# Nanobody variants against a phosphotyrosine protein phosphatase I domain

The target was a bacterial phosphotyrosine protein phosphatase I domain-containing protein.

Target sequence: MTRPLRVVFVCAQNKLRSPTAEAVFRTMDGWEVTSAGTNRDAITPVSRDLLEWADVAVCMEKRHRDVLRQQFRGALPDERLVTLGIPDDYEFMDAALVALLERLVPWRLDGVTPRMDA

Starting nanobody, numbered sequentially along the chain: DVQLVESGGGLVQPGGSLRLSCVASGFNFGYYWVGWVRQAPGKGLEWVSYITFLGNTYYADSVEGRFAISRDNAKNTLYLQMNRLKPEDTAVYYCAKEYPNDSDPYETIIEIAGQGTQVTVSS

Predicted starting complex, target first:
């Protein structure tokens, strides 16, 4: 029996892009999704525990992924850090942002499997 | 490898209906946008319809209101219900896998792998 894929969506503040991604993919069968921000003052700041829980971190920009690599070394392997390239140009649930997420996220996560529990 | 197997075409009179099916394999069907393109005799490919990962549907102006696209992810199958068919709908219909261009996520790559299914609308 295969457990759900654990996905964390990451941007800086966890206000607009990553919460939109969480909302869009909340209903995806086989995924368990959450979101977080790289800034200390984010609504839900990224933590080592969160990254160790996740199978994959989906970052809106390269700079968010770089923060995860630098500040949480060893929590999630580099091959499980995905970057979408979605800039900070969208309001929460903006239709254009939703369309980008629907196109990019499943495609980027095709073939990603839950990691083995320790 | 990607395989897309179309079926359900045939000869039908104007005003008639057909339902096309496409069985997909070789990729994670539920993760992709999928759709239909067609090629009339002597013409290039024309986009017909697509359905997103979340089930949102889009249609070319020439078929909107007459065609209905749907998918069954449990069966890896894409459908096109074609109603009020016109002679102008005569074409080979192909199903297509759609995904973003690596270099420009606003551009779509359309992948066709099947033989298509012939639809002929004629008196």
């Amino acid at each position: 029996m295969t457990r759900p894929l654990r996905v964390v969506f990451v941007c800086a503040q966890n206000k607009l892009r990553s919460p939109t991604a969480e909302a869009v993919f909340r209903t995806m069968d086989g995924w368990e999704v959450t979101s977080a921000g790289t800034n200390r003052d984010a609504i839900t700041p990224v933590s080592r525990d969160l990254l160790e829980w996740a199978d994959v971190a989906v970052c809106m920009e390269k700079r968010h992924r770089d923060v995860l690599r630098q500040q949480f070394r060893g929590a999630l392997p580099d091959e499980r850090l995905v970057t979408l390239g979605i800039p900070d140009d969208y309001e929460f649930m903006d239709a254009a942002l939703v369309a980008l997420l629907e196109r990019l996220v499943p495609w980027r996560l095709d073939g990603v499997t839950p990691r083995m529990d320790a | 490898d990607v395989q897309l197997v179309e079926s359900g075409g045939g000869l039908v009179q104007p005003g008639g209906s057909l339902r096309l099916s496409c069985v997909a394999s070789g990729f994670n069907f539920g993760y992709y946008w999928v759709g239909w393109v067609r090629q009339a005799p002597g013409k290039g490919l024309e986009w017909v319809s697509y359905i997103t990962f979340l089930g949102n549907t889009y249609y070319a102006d020439s078929v909107e209101g007459r065609f209905a696209i749907s998918r069954d992810n449990a069966k890896n199958t894409l459908y096109l219900q074609m109603n009020r068919l016109k002679p102008e709908d005569t074409a080979v219909y192909y199903c297509a896998k759609e995904y973003p261009n690596d270099s420009d996520p606003y551009e779509t790559i359309i992948e066709i792998a099947g033989q298509g299914t012939q639809v002929t609308v004629s008196s």

All structures and binding effects were model predictions, and experiments might show otherwise.

## 1. Y31→M and T108→F

The first variant combined Y31→M in the binder's first complementarity-determining region (CDR1) with T108→F in CDR3. The starting design had no reliable placement on the target, so neither residue had assignable contacts. The variant ranked lower and was discarded. Its placement was also uncertain, leaving the decline unexplained.

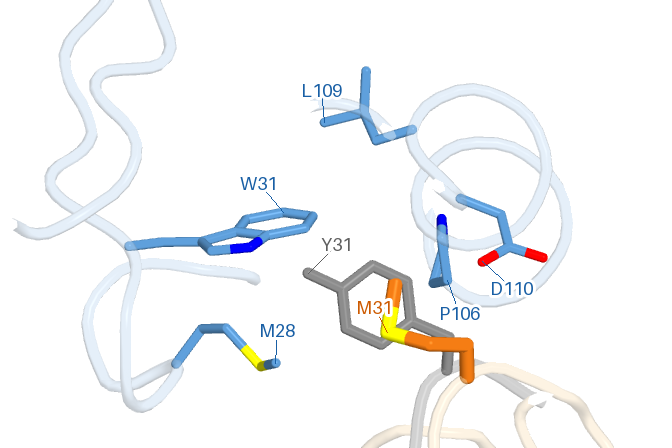
Y31→M, with the old side chain in gray, the new one in orange, and target M28, W31, P106, L109 and D110 in blue. Each close-up shows one of several predicted models, with close polar atoms joined by dashes; some don't hold up in repeat predictions, and the text doesn't count them.

## 2. W33→L and Y58→D

W33→L in CDR1 and Y58→D at the end of CDR2 replaced two aromatic residues whose contacts were unknown. The pair was predicted to be beneficial, and this variant became the parent. L33 lay against R103 on a target helix, while D58 made no lasting contact. Leucine may have fitted there more easily than tryptophan, although neither edit was tested alone.

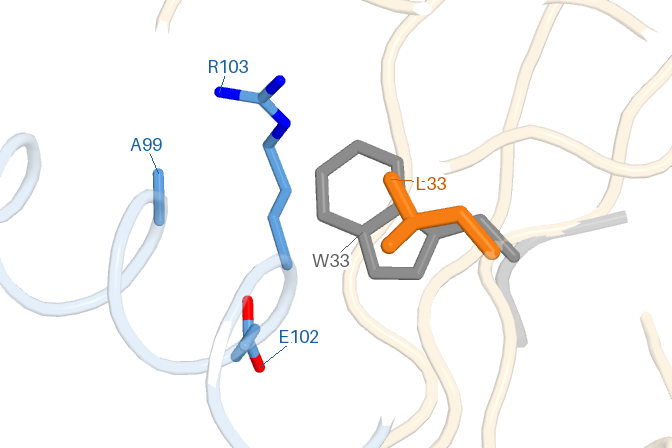
W33→L beside target A99, E102 and R103.

## 3. F53→T

In CDR2, F53→T removed a ring that touched target F25, M28, E102 and P106. The variant was predicted to bind much more tightly and was carried forward. T53 kept only the P106 contact, but the binder's neighboring L54 gained target F25 and M28. The ring had probably kept the loop from settling onto this nonpolar patch.

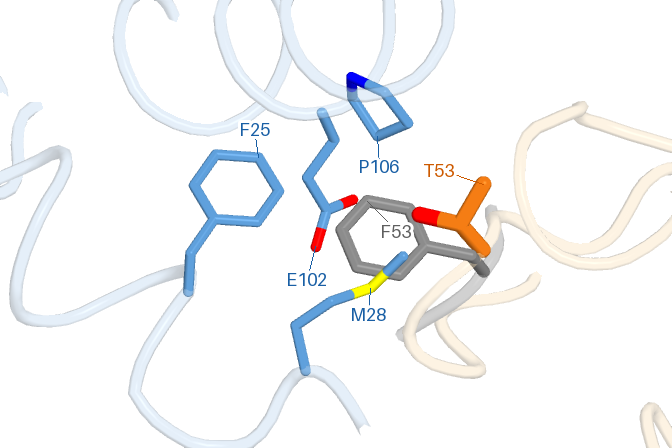
F53→T with target F25, M28, E102 and P106.

## 4. Y31→L and L33→P

Y31→L and L33→P both altered CDR1. Y31 had nestled among target M28, W31, P106, L109 and D110, hydrogen-bonding to W31, and L33 had touched target R103. This variant ranked far lower than the parent. L31 reached only P106 and D110, P33 had no persistent partner, and binder T52 and L54 lost target E102 and M28, respectively. Either edit could have unsettled the adjacent CDR2.

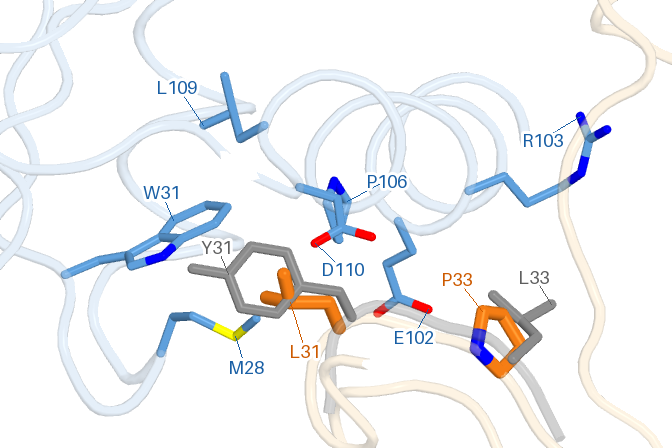
Y31→L and L33→P with target M28, W31, E102, R103, P106 and D110.

## 5. Y31→R

On its own, Y31→R put a flexible, charged side chain in the tyrosine's site beside target W31. The edit was predicted to be strongly deleterious. R31 still touched target W31, P106 and D110, but lacked the hydrogen bond and the contacts with M28 and L109. Despite the nearby aspartate, positive charge seemed a poor substitute for a well-fitted ring.

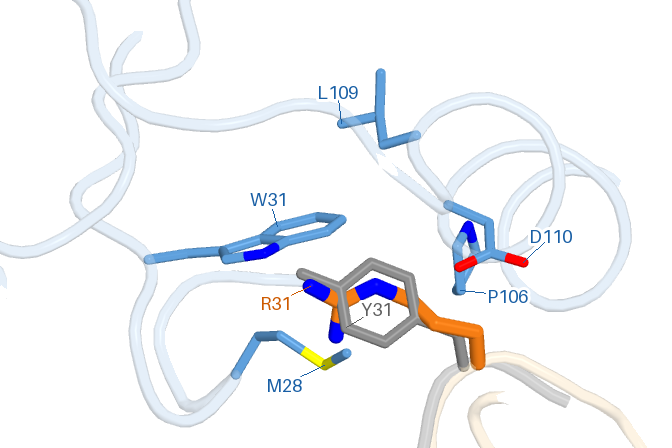
Y31→R among target M28, W31, P106, L109 and D110.

## 6. L54→H and E107→V

L54→H changed a CDR2 residue resting on target V24, F25, M28 and E102, and E107→V changed a CDR3 residue that grazed target R103. Weaker binding was predicted, and the parent was kept. H54 hydrogen-bonded to the V24 backbone but left M28 and E102, and binder N28 lost its bond to target D110. Histidine may have suited this largely nonpolar patch less well, though the second edit could also have contributed.

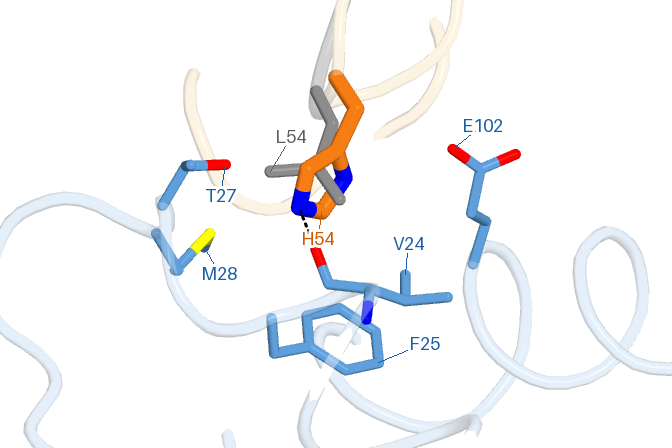
L54→H near target V24, F25, T27, M28 and E102.

## 7. Y31→K and T108→F

Y31→K and T108→F replaced side chains that hydrogen-bonded to target W31 and R103, respectively. Together they were predicted to be very harmful. The variant could not be placed reliably, so no new contacts explained the result, although losing the tyrosine's packing was a plausible cause.

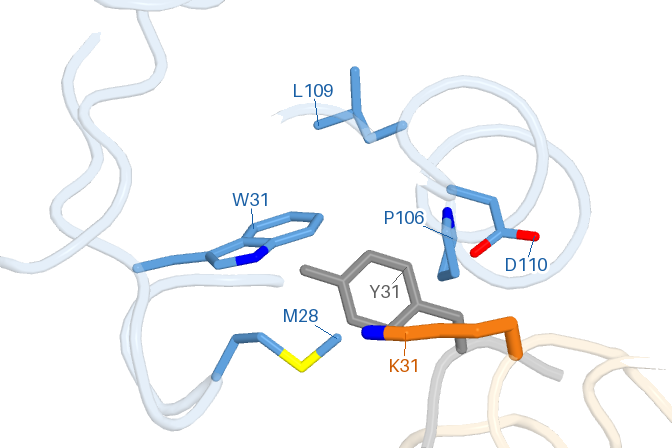
Y31→K with target M28, W31, P106, L109 and D110.

## 8. Y31→S and T108→F

Y31→S and T108→F changed the same partners of target W31 and R103, this time with a small polar residue in CDR1. The variant ranked far below the parent. S31 touched only target D110, and F108 leaned on R103. Binder Y32 also lost its packing against D110, and binder P105 its backbone bond to R103. Serine was presumably too short to fill the tyrosine's site.

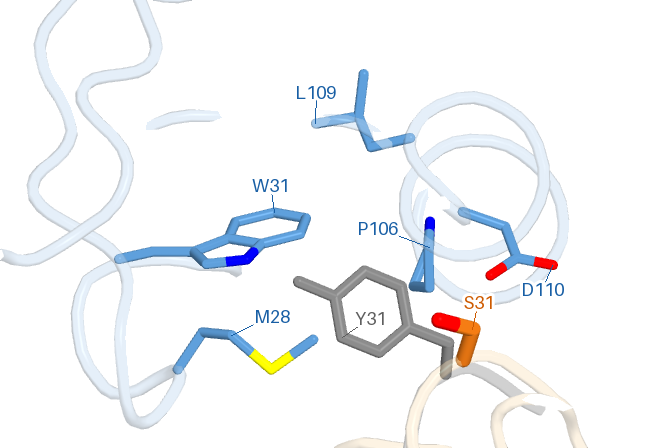
Y31→S beside target M28, W31, P106, L109 and D110.

## 9. T108→F

Alone, T108→F removed the CDR3 hydroxyl that bonded to target R103. The edit was predicted to be neutral and was not retained. F108 packed against R103, perhaps compensating for the hydrogen bonds lost from T108 and the binder's P105 backbone. This pointed to the Y31 edits as the main cause of the two preceding declines.

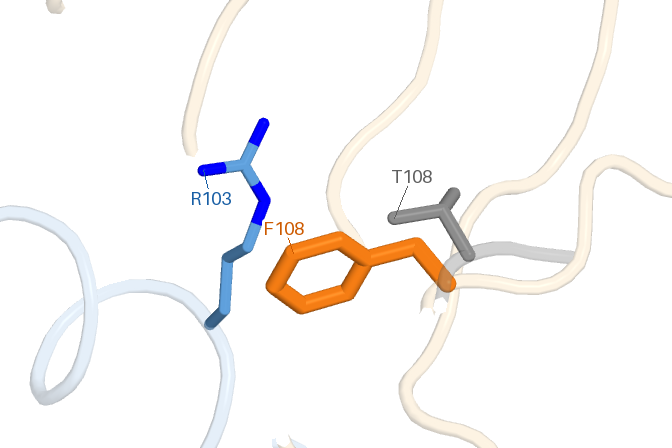
T108→F next to target R103.

## 10. Y31→T and E107→W

Y31→T shortened the side chain lodged between target M28, W31 and P106, while E107→W enlarged one that only brushed target R103. Binding was predicted to be much weaker. No dependable binding arrangement emerged, so the edits could not be separated, but the result resembled earlier replacements of Y31.

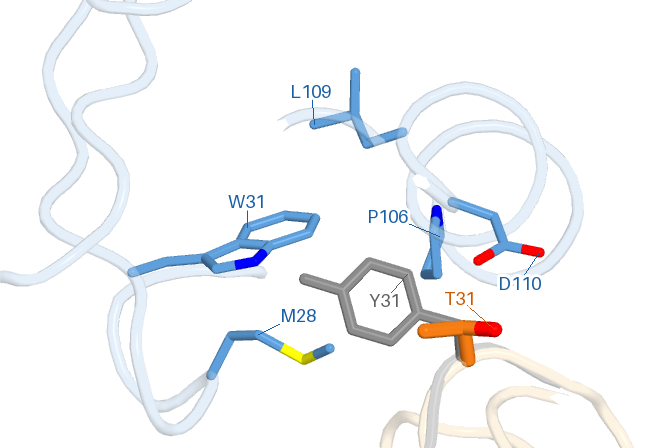
Y31→T, laid onto the parent's pose, with target M28, W31, P106, L109 and D110.

## 11. L54→F

L54→F introduced a larger nonpolar residue where leucine met target V24, F25, M28 and E102. It was predicted to be deleterious. F54 kept all but V24, while binder T53 shifted from target P106 to M28. Binder T52 lost its packing on E102, and binder N28 its bond to target D110. The ring apparently displaced its neighbors, suggesting that shape mattered as well as hydrophobicity.

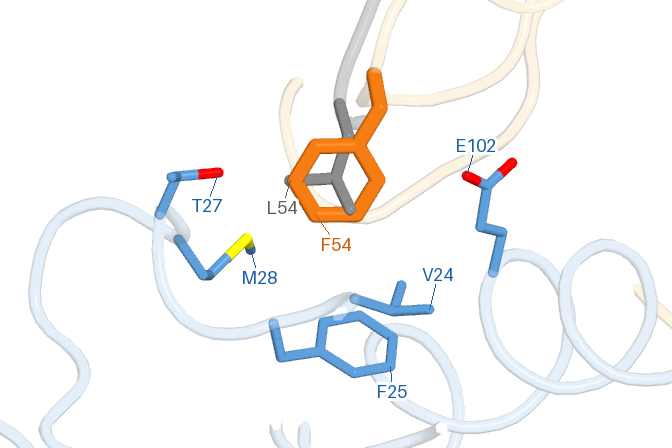
L54→F with target V24, F25, T27, M28 and E102.

## 12. N56→R

N56→R replaced a CDR2 asparagine that hydrogen-bonded to E102 on the target helix. The variant ranked higher and became the parent. R56 formed a salt bridge with E102; elsewhere, binder P105 gained target L104 and binder L54 left E102. Pairing the glutamate with a positive charge was the likely advantage.

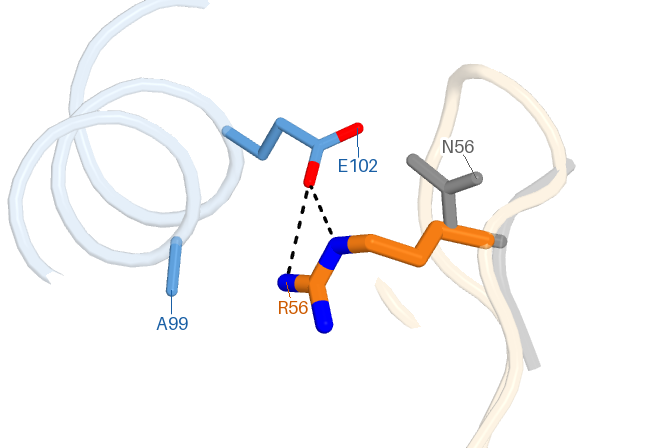
N56→R beside target A99 and E102.

## 13. Y31→H

Y31→H substituted a smaller aromatic ring for the one spanning target M28, W31, P106, L109 and D110. The edit was predicted to be harmful. H31 kept P106 and D110 and bonded to the target backbone at P106 and W107, but missed the other three residues. Binder E107 and T108 also lost bonds to target R103. Histidine seemed to reproduce only part of tyrosine's reach.

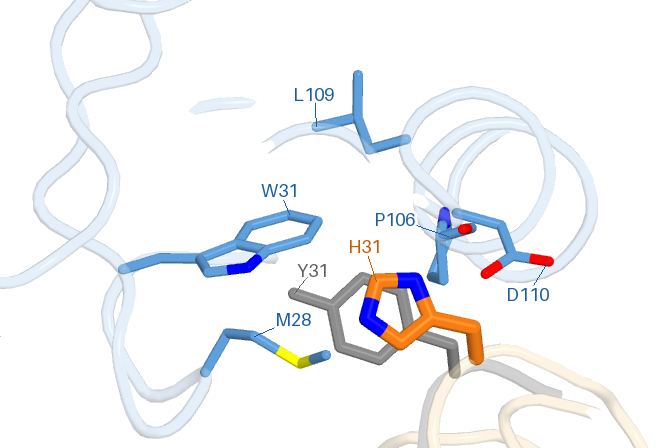
Y31→H among target M28, W31, P106, L109 and D110.

## 14. N28→T and L33→W

In CDR1, N28→T changed a residue then only skimming target D110, and L33→W restored tryptophan where leucine touched target R103. The variant was predicted to bind more weakly. T28 bonded to D110, and W33 to the target's E102 backbone, but binder Y99 and P105 lost target W107 and L104, respectively. Tryptophan's bulk may have disturbed CDR3, in keeping with the second variant, although its effect was not isolated.

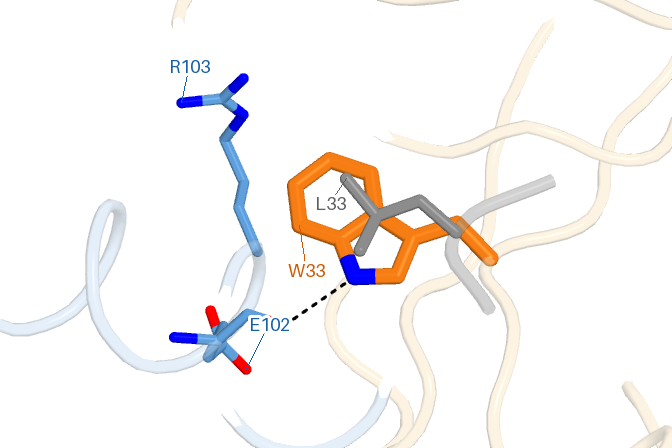
L33→W with target E102 and R103.

## 15. T53→V and L54→V

T53→V and L54→V altered adjacent CDR2 residues, the first touching target P106 and the second target V24, F25 and M28. The pair was predicted to be helpful, and both edits entered the parent. V53 contacted M28 and P106, and V54 contacted target M28 and E102. Binder Y106 gained a bond to the target's G85 backbone, although CDR3 gave up some contacts with target W107 and R103. Two compact nonpolar residues probably fitted well around M28, but their separate shares were unknown.

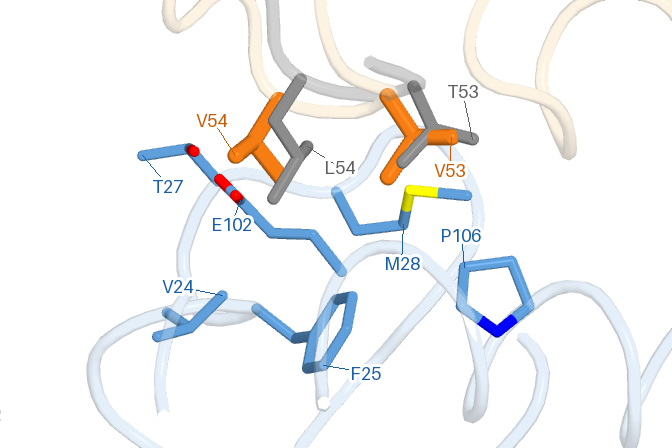
T53→V and L54→V near target V24, F25, M28, E102 and P106.

## 16. Y99→R

Y99→R changed a CDR3 residue in marginal contact with target W107. It was predicted to be harmless but offered no clear gain, so the parent stood. R99 found no stable partner on the target, suggesting that this side chain contributed little.

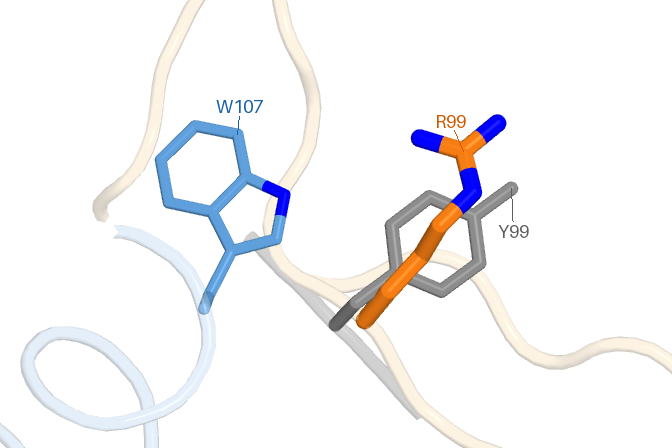
Y99→R next to target W107.

## 17. G30→Y and V53→W

G30→Y enlarged a CDR1 glycine that grazed target M28, and V53→W enlarged the valine resting on target M28 and P106. The variant ranked much lower. Both rings packed against the target and bonded to its backbone, Y30 at D29 and W53 at E102. However, binder T52 lost E102, and binder N28 lost its bond to target D110. Added bulk may have forced a poorer fit, as suspected for F53.

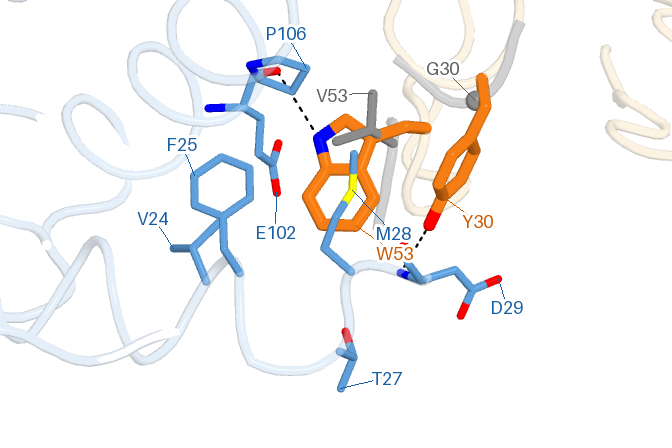
G30→Y and V53→W with target F25, M28, D29, E102 and P106.

## 18. N28→F and G30→E

N28→F replaced the CDR1 amide bonded to target D110, and G30→E added an acid at the edge of target M28. The combination was predicted to be strongly deleterious. Both new residues made only glancing contacts, and the hydrogen bond disappeared, though binder D102 gained target W107. The lost bond, repulsion from nearby acids or the loss of glycine's backbone freedom could each have contributed.

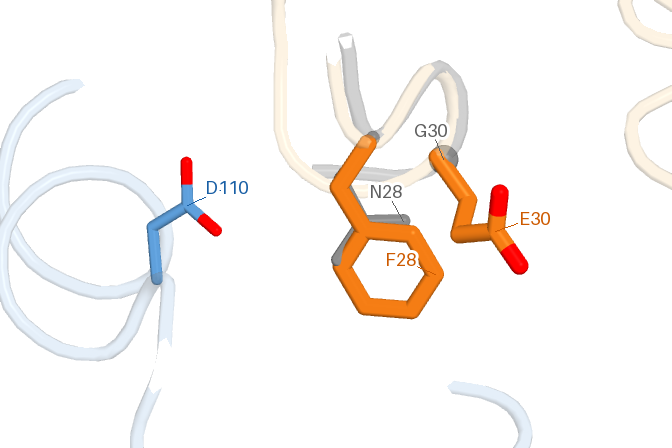
N28→F and G30→E with target D110.

## What the predictions favored

The best design was variant 15, which carried W33→L, F53→V, L54→V, N56→R and Y58→D. It ranked far higher than the start and had a confidently predicted interface.

Final sequence: DVQLVESGGGLVQPGGSLRLSCVASGFNFGYYLVGWVRQAPGKGLEWVSYITVVGRTDYADSVEGRFAISRDNAKNTLYLQMNRLKPEDTAVYYCAKEYPNDSDPYETIIEIAGQGTQVTVSS

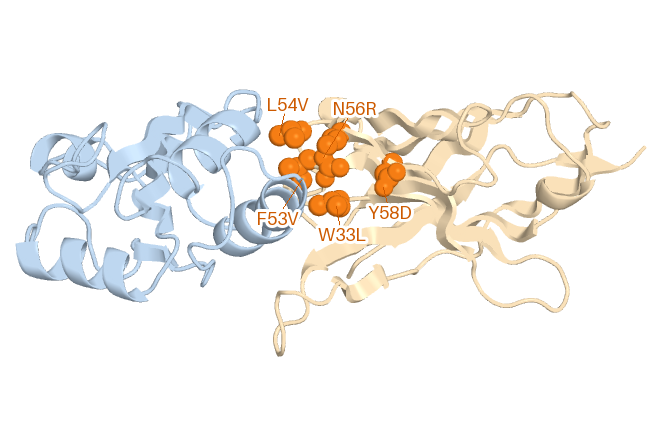
The final complex, with the target in pale blue, the binder in pale orange and side chains that differ from the start as orange spheres.

The predictions most consistently favored tyrosine at binder position 31, where it packed among target M28, W31, P106, L109 and D110 and hydrogen-bonded to W31. Every variant lacking it ranked lower. Beside it, binder N28 and Y32 supplied hydrogen bonds to target D110, and the medium-sized, nonpolar L33 rested on target R103.

In CDR2, the predictions favored compact side chains at positions 53 and 54, with a pair of valines ranking best. Target E102 was met by a hydrogen bond from T52 and, preferably, a positive charge at position 56. In CDR3, P100 packed on target R103, L104 and W107, and Y106 reached target G85 and L100, although neither was varied. Binder positions 99 and 108 tolerated the single edits tried.

Rings at binder positions 53 and 54 were disfavored. So, on the less certain evidence of paired edits, were tryptophan at 33 and replacements of N28 and G30. New contacts often failed to improve predicted binding when they displaced existing ones.